Biochemist: The target is YoeB, a putative mRNA interferase from Pseudomonadota: MSRDVLFTAAAWGDYTYWQGQDKKTLKRINALIEAARRDPFQGIGKPEPLVGNLSGYWSRRIDDTHRLVYAADDNELTVIACRGHYQ

The starting design is a 74-residue minibinder: SFGEQAAEVLAFIKNAPFSVETVRAMKKHTQKRKKALLASGDESKEAKQKIILYSLMLVAYEEKEKALEAEEAQ

A model of the two together, with the target as the first chain:
């Protein structure tokens, strides 16, 4: 799989927040991003459609409080958010 | 059905506890997806439904963004 990883400005802000606060959580996020880059629909973190298949957004669990929200096509994995819980 | 799934997506956008920054990111990303689909020339039923959905989502994101900005301005 050769998807590029793209961070939105919001997701980059989330990511740098973790970089300054909690390196264990950052390591988890890195693992989820790599797993999603290789296979957006299966793997660690219980990947689920965020709100149904039509939206194209997916979610994986960082921990009980936080989720990785992303979208993927054949060429890119776009990280939308990696801090907060949207339920 | 498409109508039911679209309604679920719109309700989710309205009610999800996203930051205004995340809403702006989703709006920009959805604009990109809509433009790409229109440029592709795909006239299938599925493509037409996605264009409708993306258009509705963009309206919902704009309303959510305005609501969140009003909260910040307080």

Where do they meet?

Structural biologist: Binder helix 1 and the following loop lie against target loop residues L50, V51, L54, S55 and Y86. Helix 2 crosses target Y57 and a strand bearing E76, T78 and I80, while helix 3 touches target L54. All structures and outcomes here are computed, with no experimental confirmation.

Biochemist: I only have budget for replacements that improve binding. E21, in binder helix 2, grazes target A10. Does E21→H qualify?

Structural biologist: It doesn't; predicted binding falls sharply. The binder can no longer be placed with confidence, so contacts can't explain why. The starting design remains our template, the best so far.

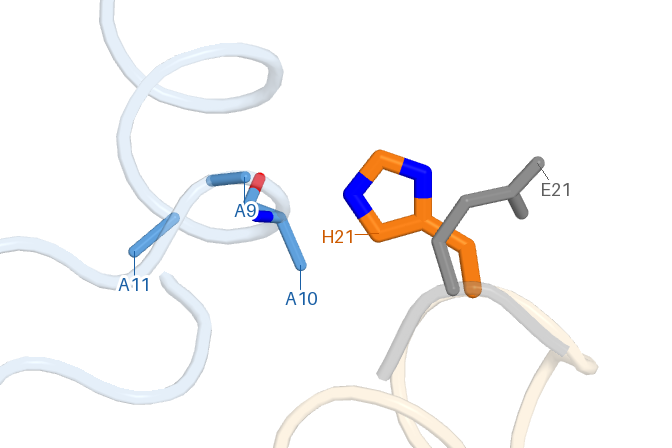
E21→H near target A9, A10 and A11, with the old side chain gray, the new one orange and target residues blue. These views use one predicted model apiece and draw its polar contacts as dashes; only those that persist from model to model count as bonds in the text.

Biochemist: Binder loop residue F18 rests against target Y86. Would you expect F18→L to destabilise the complex?

Structural biologist: Yes, it is likely destabilised. Leucine hardly reaches Y86, which suggests that the broader phenyl ring covers that tyrosine better.

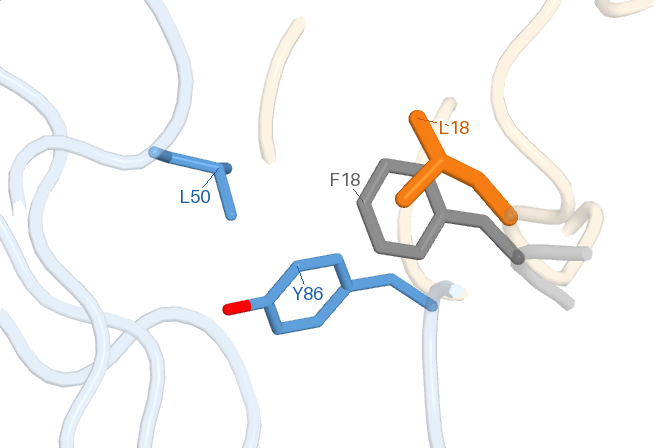
F18→L beside target L50 and Y86.

Biochemist: H29, in binder helix 2, hydrogen-bonds to target Y57 and lies against it, T78 and I80. Is binding impaired by H29→P?

Structural biologist: Yes, it is predicted to be impaired. Proline touches target Y57 and A71 but gives up the hydrogen bond, T78 and I80, and nearby binder contacts shift. Lacking a backbone NH, it probably also strains the helix.

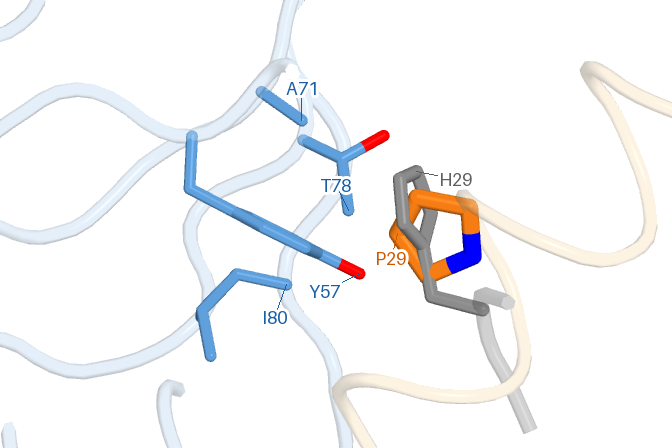
H29→P among target Y57, A71, T78 and I80.

Biochemist: Y54, in binder helix 3, has no consistent target contact. True or false: the Y54→W design binds less tightly than the template.

Structural biologist: False; it is predicted to bind more tightly and becomes the template. W54 hydrogen-bonds to the backbone of target L54. Binder Q5 gains contact with target G52 and bonds to the N53 and L54 backbone, although binder R33 loses its bond to target S55. The indole NH may help seat this target loop.

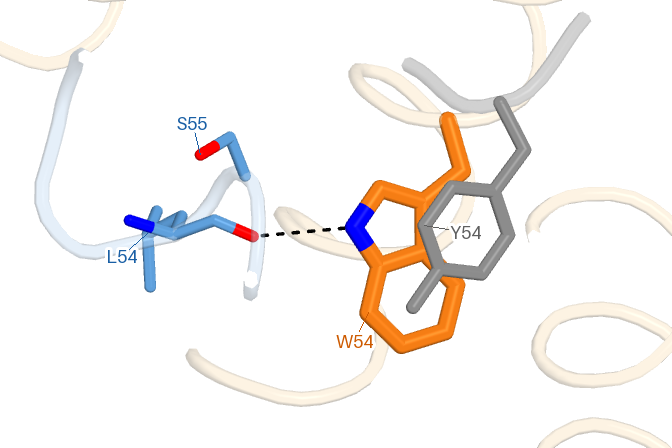
Binder Y54→W beside target L54 and S55.

Biochemist: L37, in binder helix 2, also lacks a lasting target contact. Does L37→V earn a place in my budget?

Structural biologist: It doesn't; computed binding drops steeply. Valine makes no steady contact either, while binder Q5 loses target G52 and N53, and binder E46 loses target L54. A β-branched residue suits helices less well, so the effect may pass through the binder's fold.

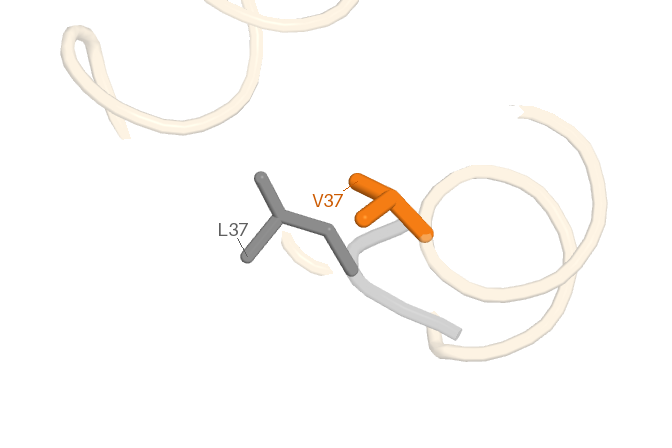
L37→V, with no target residue close enough to draw.

Biochemist: Binder F18 touches target Y86, and E46 in binder helix 3 touches target L54. Would F18→Y with E46→Q destabilise the complex?

Structural biologist: Yes, it is likely much less stable. Both new residues keep those partners, while binder E8 loses target V51 and binder R33 regains target S55. That hardly explains so large a loss, and neither replacement can be singled out.

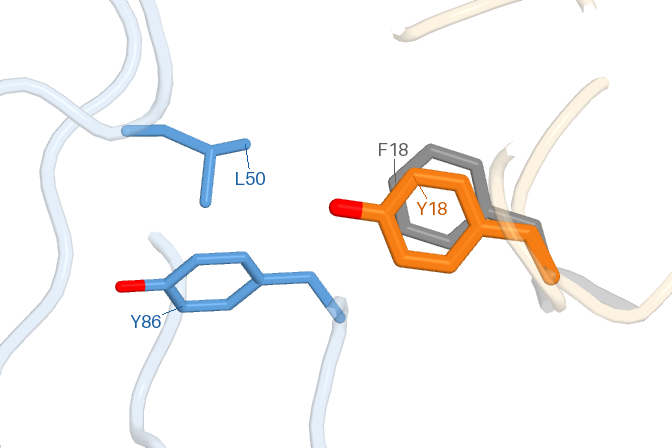
F18→Y beside target L50 and Y86.

Biochemist: In binder helix 1, Q5 touches target G52 and L54 and bonds to the N53 and L54 backbone. Binder F12 nestles among target L50, V51 and Y86. Is binding impaired by Q5→Y with F12→K?

Structural biologist: Yes, severely, in the prediction. Y5 keeps glutamine's contacts and adds a bond to target N53, but K12 retains only V51. Binder F2, E8 and M26 also lose packing. A charge in that hydrophobic patch is a plausible cause, though the replacements aren't separated.

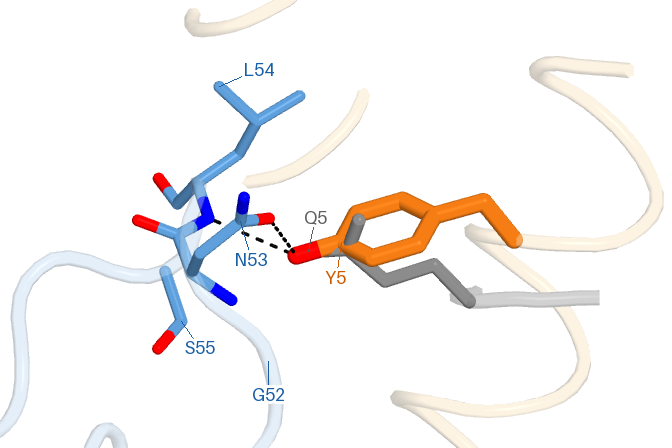
Q5→Y along target G52, N53, L54 and S55.

Biochemist: K32, in binder helix 2, forms a salt bridge with target E76. True or false: the K32→R design binds less tightly than the template.

Structural biologist: True, it is expected to bind less tightly. Arginine keeps the same bridge, so the contacts leave this unexplained.

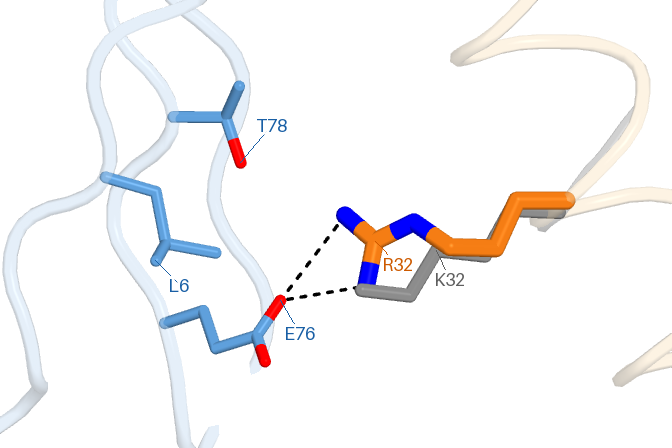
K32→R near target L6, E76 and T78.

Biochemist: E8, in binder helix 1, leans on target V51. Does E8→D qualify as an improvement?

Structural biologist: It doesn't; modelled binding goes down. Aspartate only skims V51, and binder E46 loses target L54. The charge is unchanged, so glutamate's extra methylene probably supplies useful reach.

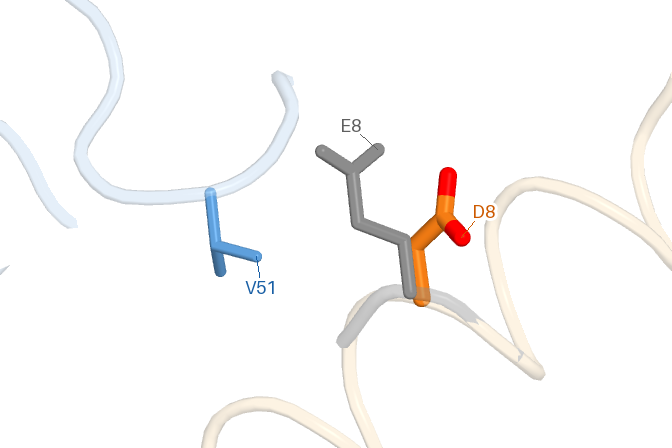
E8→D beside target V51.

Biochemist: M26, in binder helix 2, sits against target Y57 and I80, and its backbone hydrogen-bonds to Y57. Would you expect M26→F to destabilise the complex?

Structural biologist: No, it is likely stabilised greatly, and this becomes the template. F26 contacts target L50 and V69 as well as Y57 and I80, apparently filling a hydrophobic hollow more completely. The backbone of binder T30 now bonds to Y57, and binder R33 engages target S55 and G56, though binder W54 loses its bond to target L54.

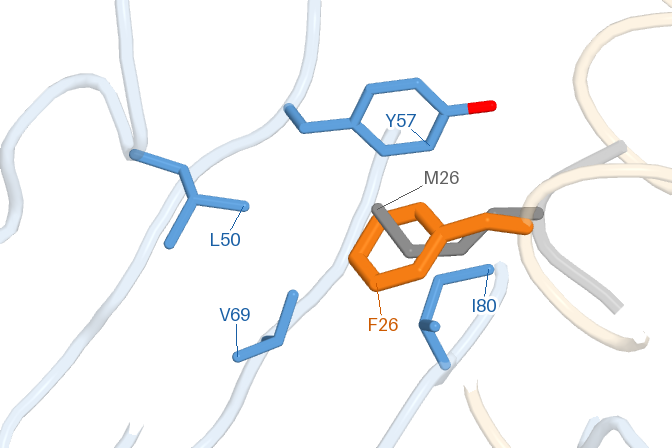
M26→F among target L50, Y57, V69 and I80.

Biochemist: A25, in binder helix 2, touches target T8. Is binding impaired by A25→Q?

Structural biologist: Yes, the predicted impairment is large. Glutamine keeps T8 and also reaches target A10, so added contact is no guarantee of benefit. The space may be too tight for a long polar side chain.

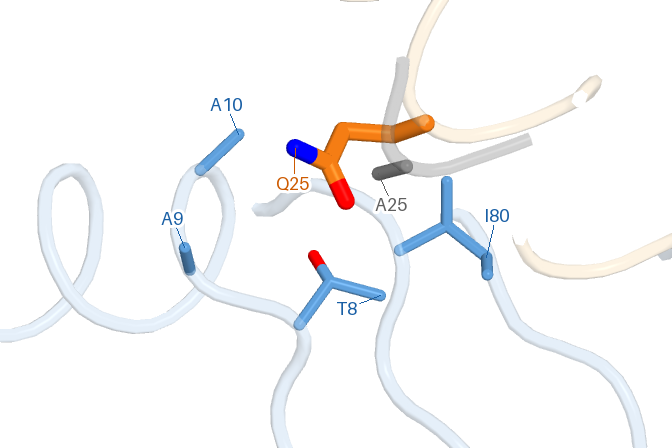
A25→Q near target T8, A9, A10 and I80.

Biochemist: F2, in binder helix 1, covers target L54, and binder F26 meets target L50, Y57, V69 and I80. True or false: F2→W with F26→V weakens binding.

Structural biologist: True; predicted binding is far weaker, with no reliable placement from which to read contacts. Valine may underfill the hollow, but the bulkier tryptophan could also be responsible.

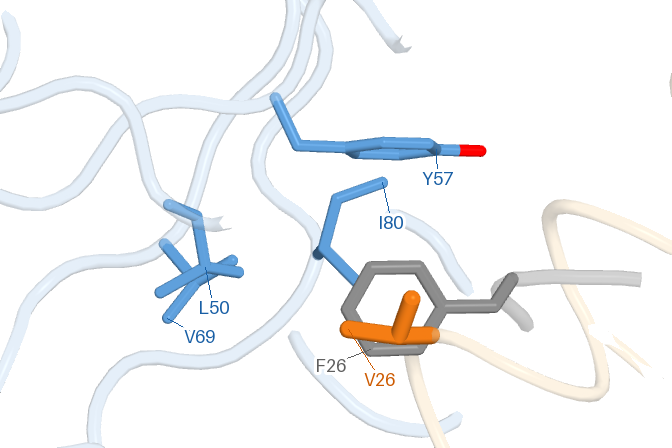
F26→V with target L50, Y57, V69 and I80.

Biochemist: Binder H29 now hydrogen-bonds to target Y57 and T78 and touches I80, while binder W54 bonds to the target S55 backbone. Does H29→Q with W54→Y make my budget?

Structural biologist: It doesn't; expected binding falls a long way. Q29 keeps the packing without the hydrogen bonds, and Y54 only brushes target L54 and S55. Binder R33 and L53 also lose S55. Undoing the earlier tryptophan gain probably contributes, but its share is unknown.

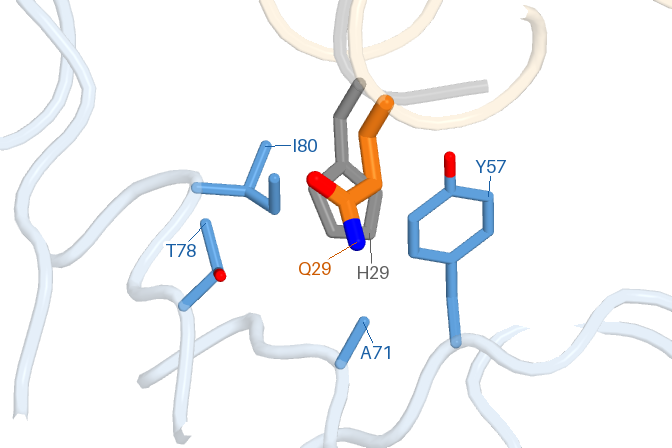
H29→Q among target Y57, A71, T78 and I80.

Biochemist: Binder loop residue S19 has no regular target partner, and binder K32 pairs with target E76. Would S19→T with K32→R destabilise the complex?

Structural biologist: No, stability likely stays about the same, and the template stands. T19 finds no partner, and R32 keeps the bridge. K32→R alone was unfavorable earlier, so either threonine or the newer template may offset it.

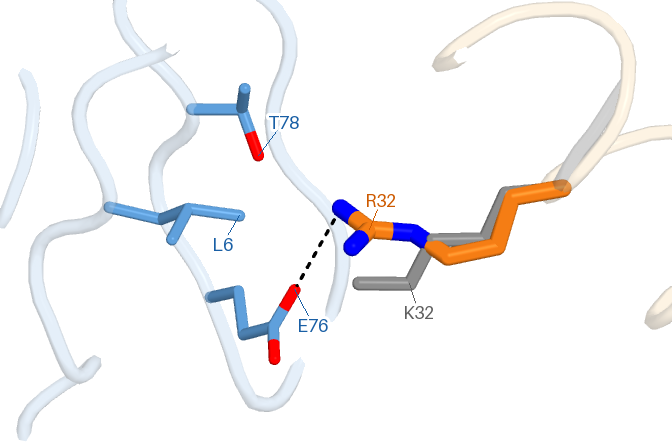
K32→R, made alongside S19→T, near target L6, E76 and T78.

Biochemist: A36, in binder helix 2, makes no persistent target contact, and Y61 in helix 3 grazes target Y57. Is binding impaired by A36→K with Y61→F?

Structural biologist: Not at all; predicted binding is enhanced, and both enter the template. K36 forms a salt bridge with target D73, while F61 has no steady target contact. Binder W54 regains its bond to target L54, the binder F26 backbone bonds to target Y57, and binder H29 loses its Y57 bond but touches target A71. The new charge pair is an attractive explanation, but neither replacement appears alone.

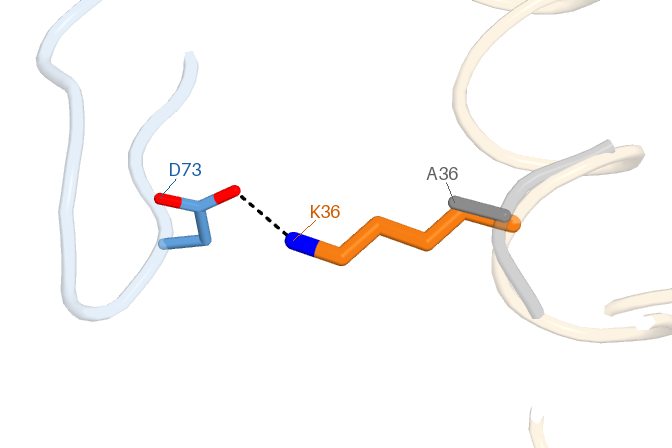
A36→K beside target D73.

Biochemist: Binder H29 now rests on target Y57, A71, T78 and I80. True or false: the H29→D design binds less tightly than the template.

Structural biologist: False; computed binding is roughly equal, and the template keeps histidine. Aspartate hydrogen-bonds to Y57 and touches only that residue and I80. Binder R33 loses its bonds to the target S55 and G56 backbone but reaches A71. The gains and losses may cancel.

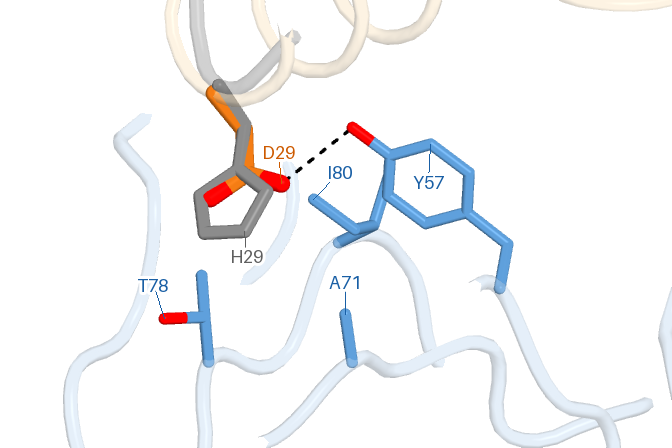
H29→D among target Y57, A71, T78 and I80.

Biochemist: Which design comes out best overall?

Structural biologist: The one carrying M26→F, A36→K, Y54→W and Y61→F. Its interface is confidently modelled, and its predicted binding is far better than the starting design's.

Its sequence is: SFGEQAAEVLAFIKNAPFSVETVRAFKKHTQKRKKKLLASGDESKEAKQKIILWSLMLVAFEEKEKALEAEEAQ

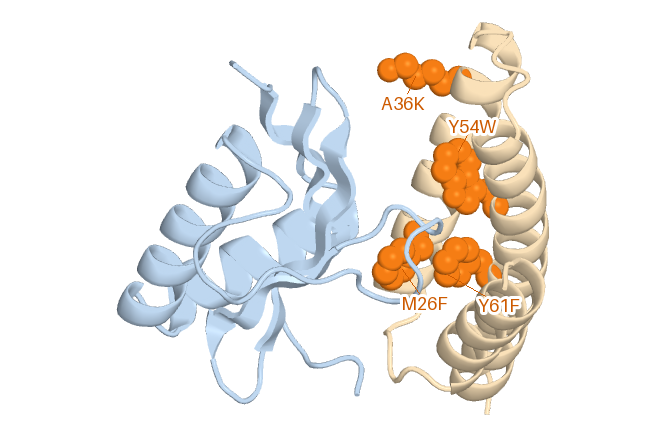
The final complex, with the target pale blue, the binder pale orange and side chains that differ from the start as orange spheres.

Biochemist: So what does this target want from a binder?

Structural biologist: The predictions most clearly favor phenylalanine at binder position 26, against target L50, Y57, V69 and I80, and tryptophan at 54, bonding to the target backbone at L54 and S55. Binder Q5 and R33 also supply hydrogen bonds to that loop. The favored design keeps binder F12 and F18 around target Y86, glutamate at 8 to reach target V51, and lysines at 32 and 36 opposite target E76 and D73, although K36 is supported only together with F61.

Binder position 29 accepts histidine or aspartate, but proline is disfavored. The predictions also argue against shortening the side chains at 8 or 18, or putting glutamine at 25. They favor leaving binder E21 and L37 alone, since even residues with little target contact can be costly to replace.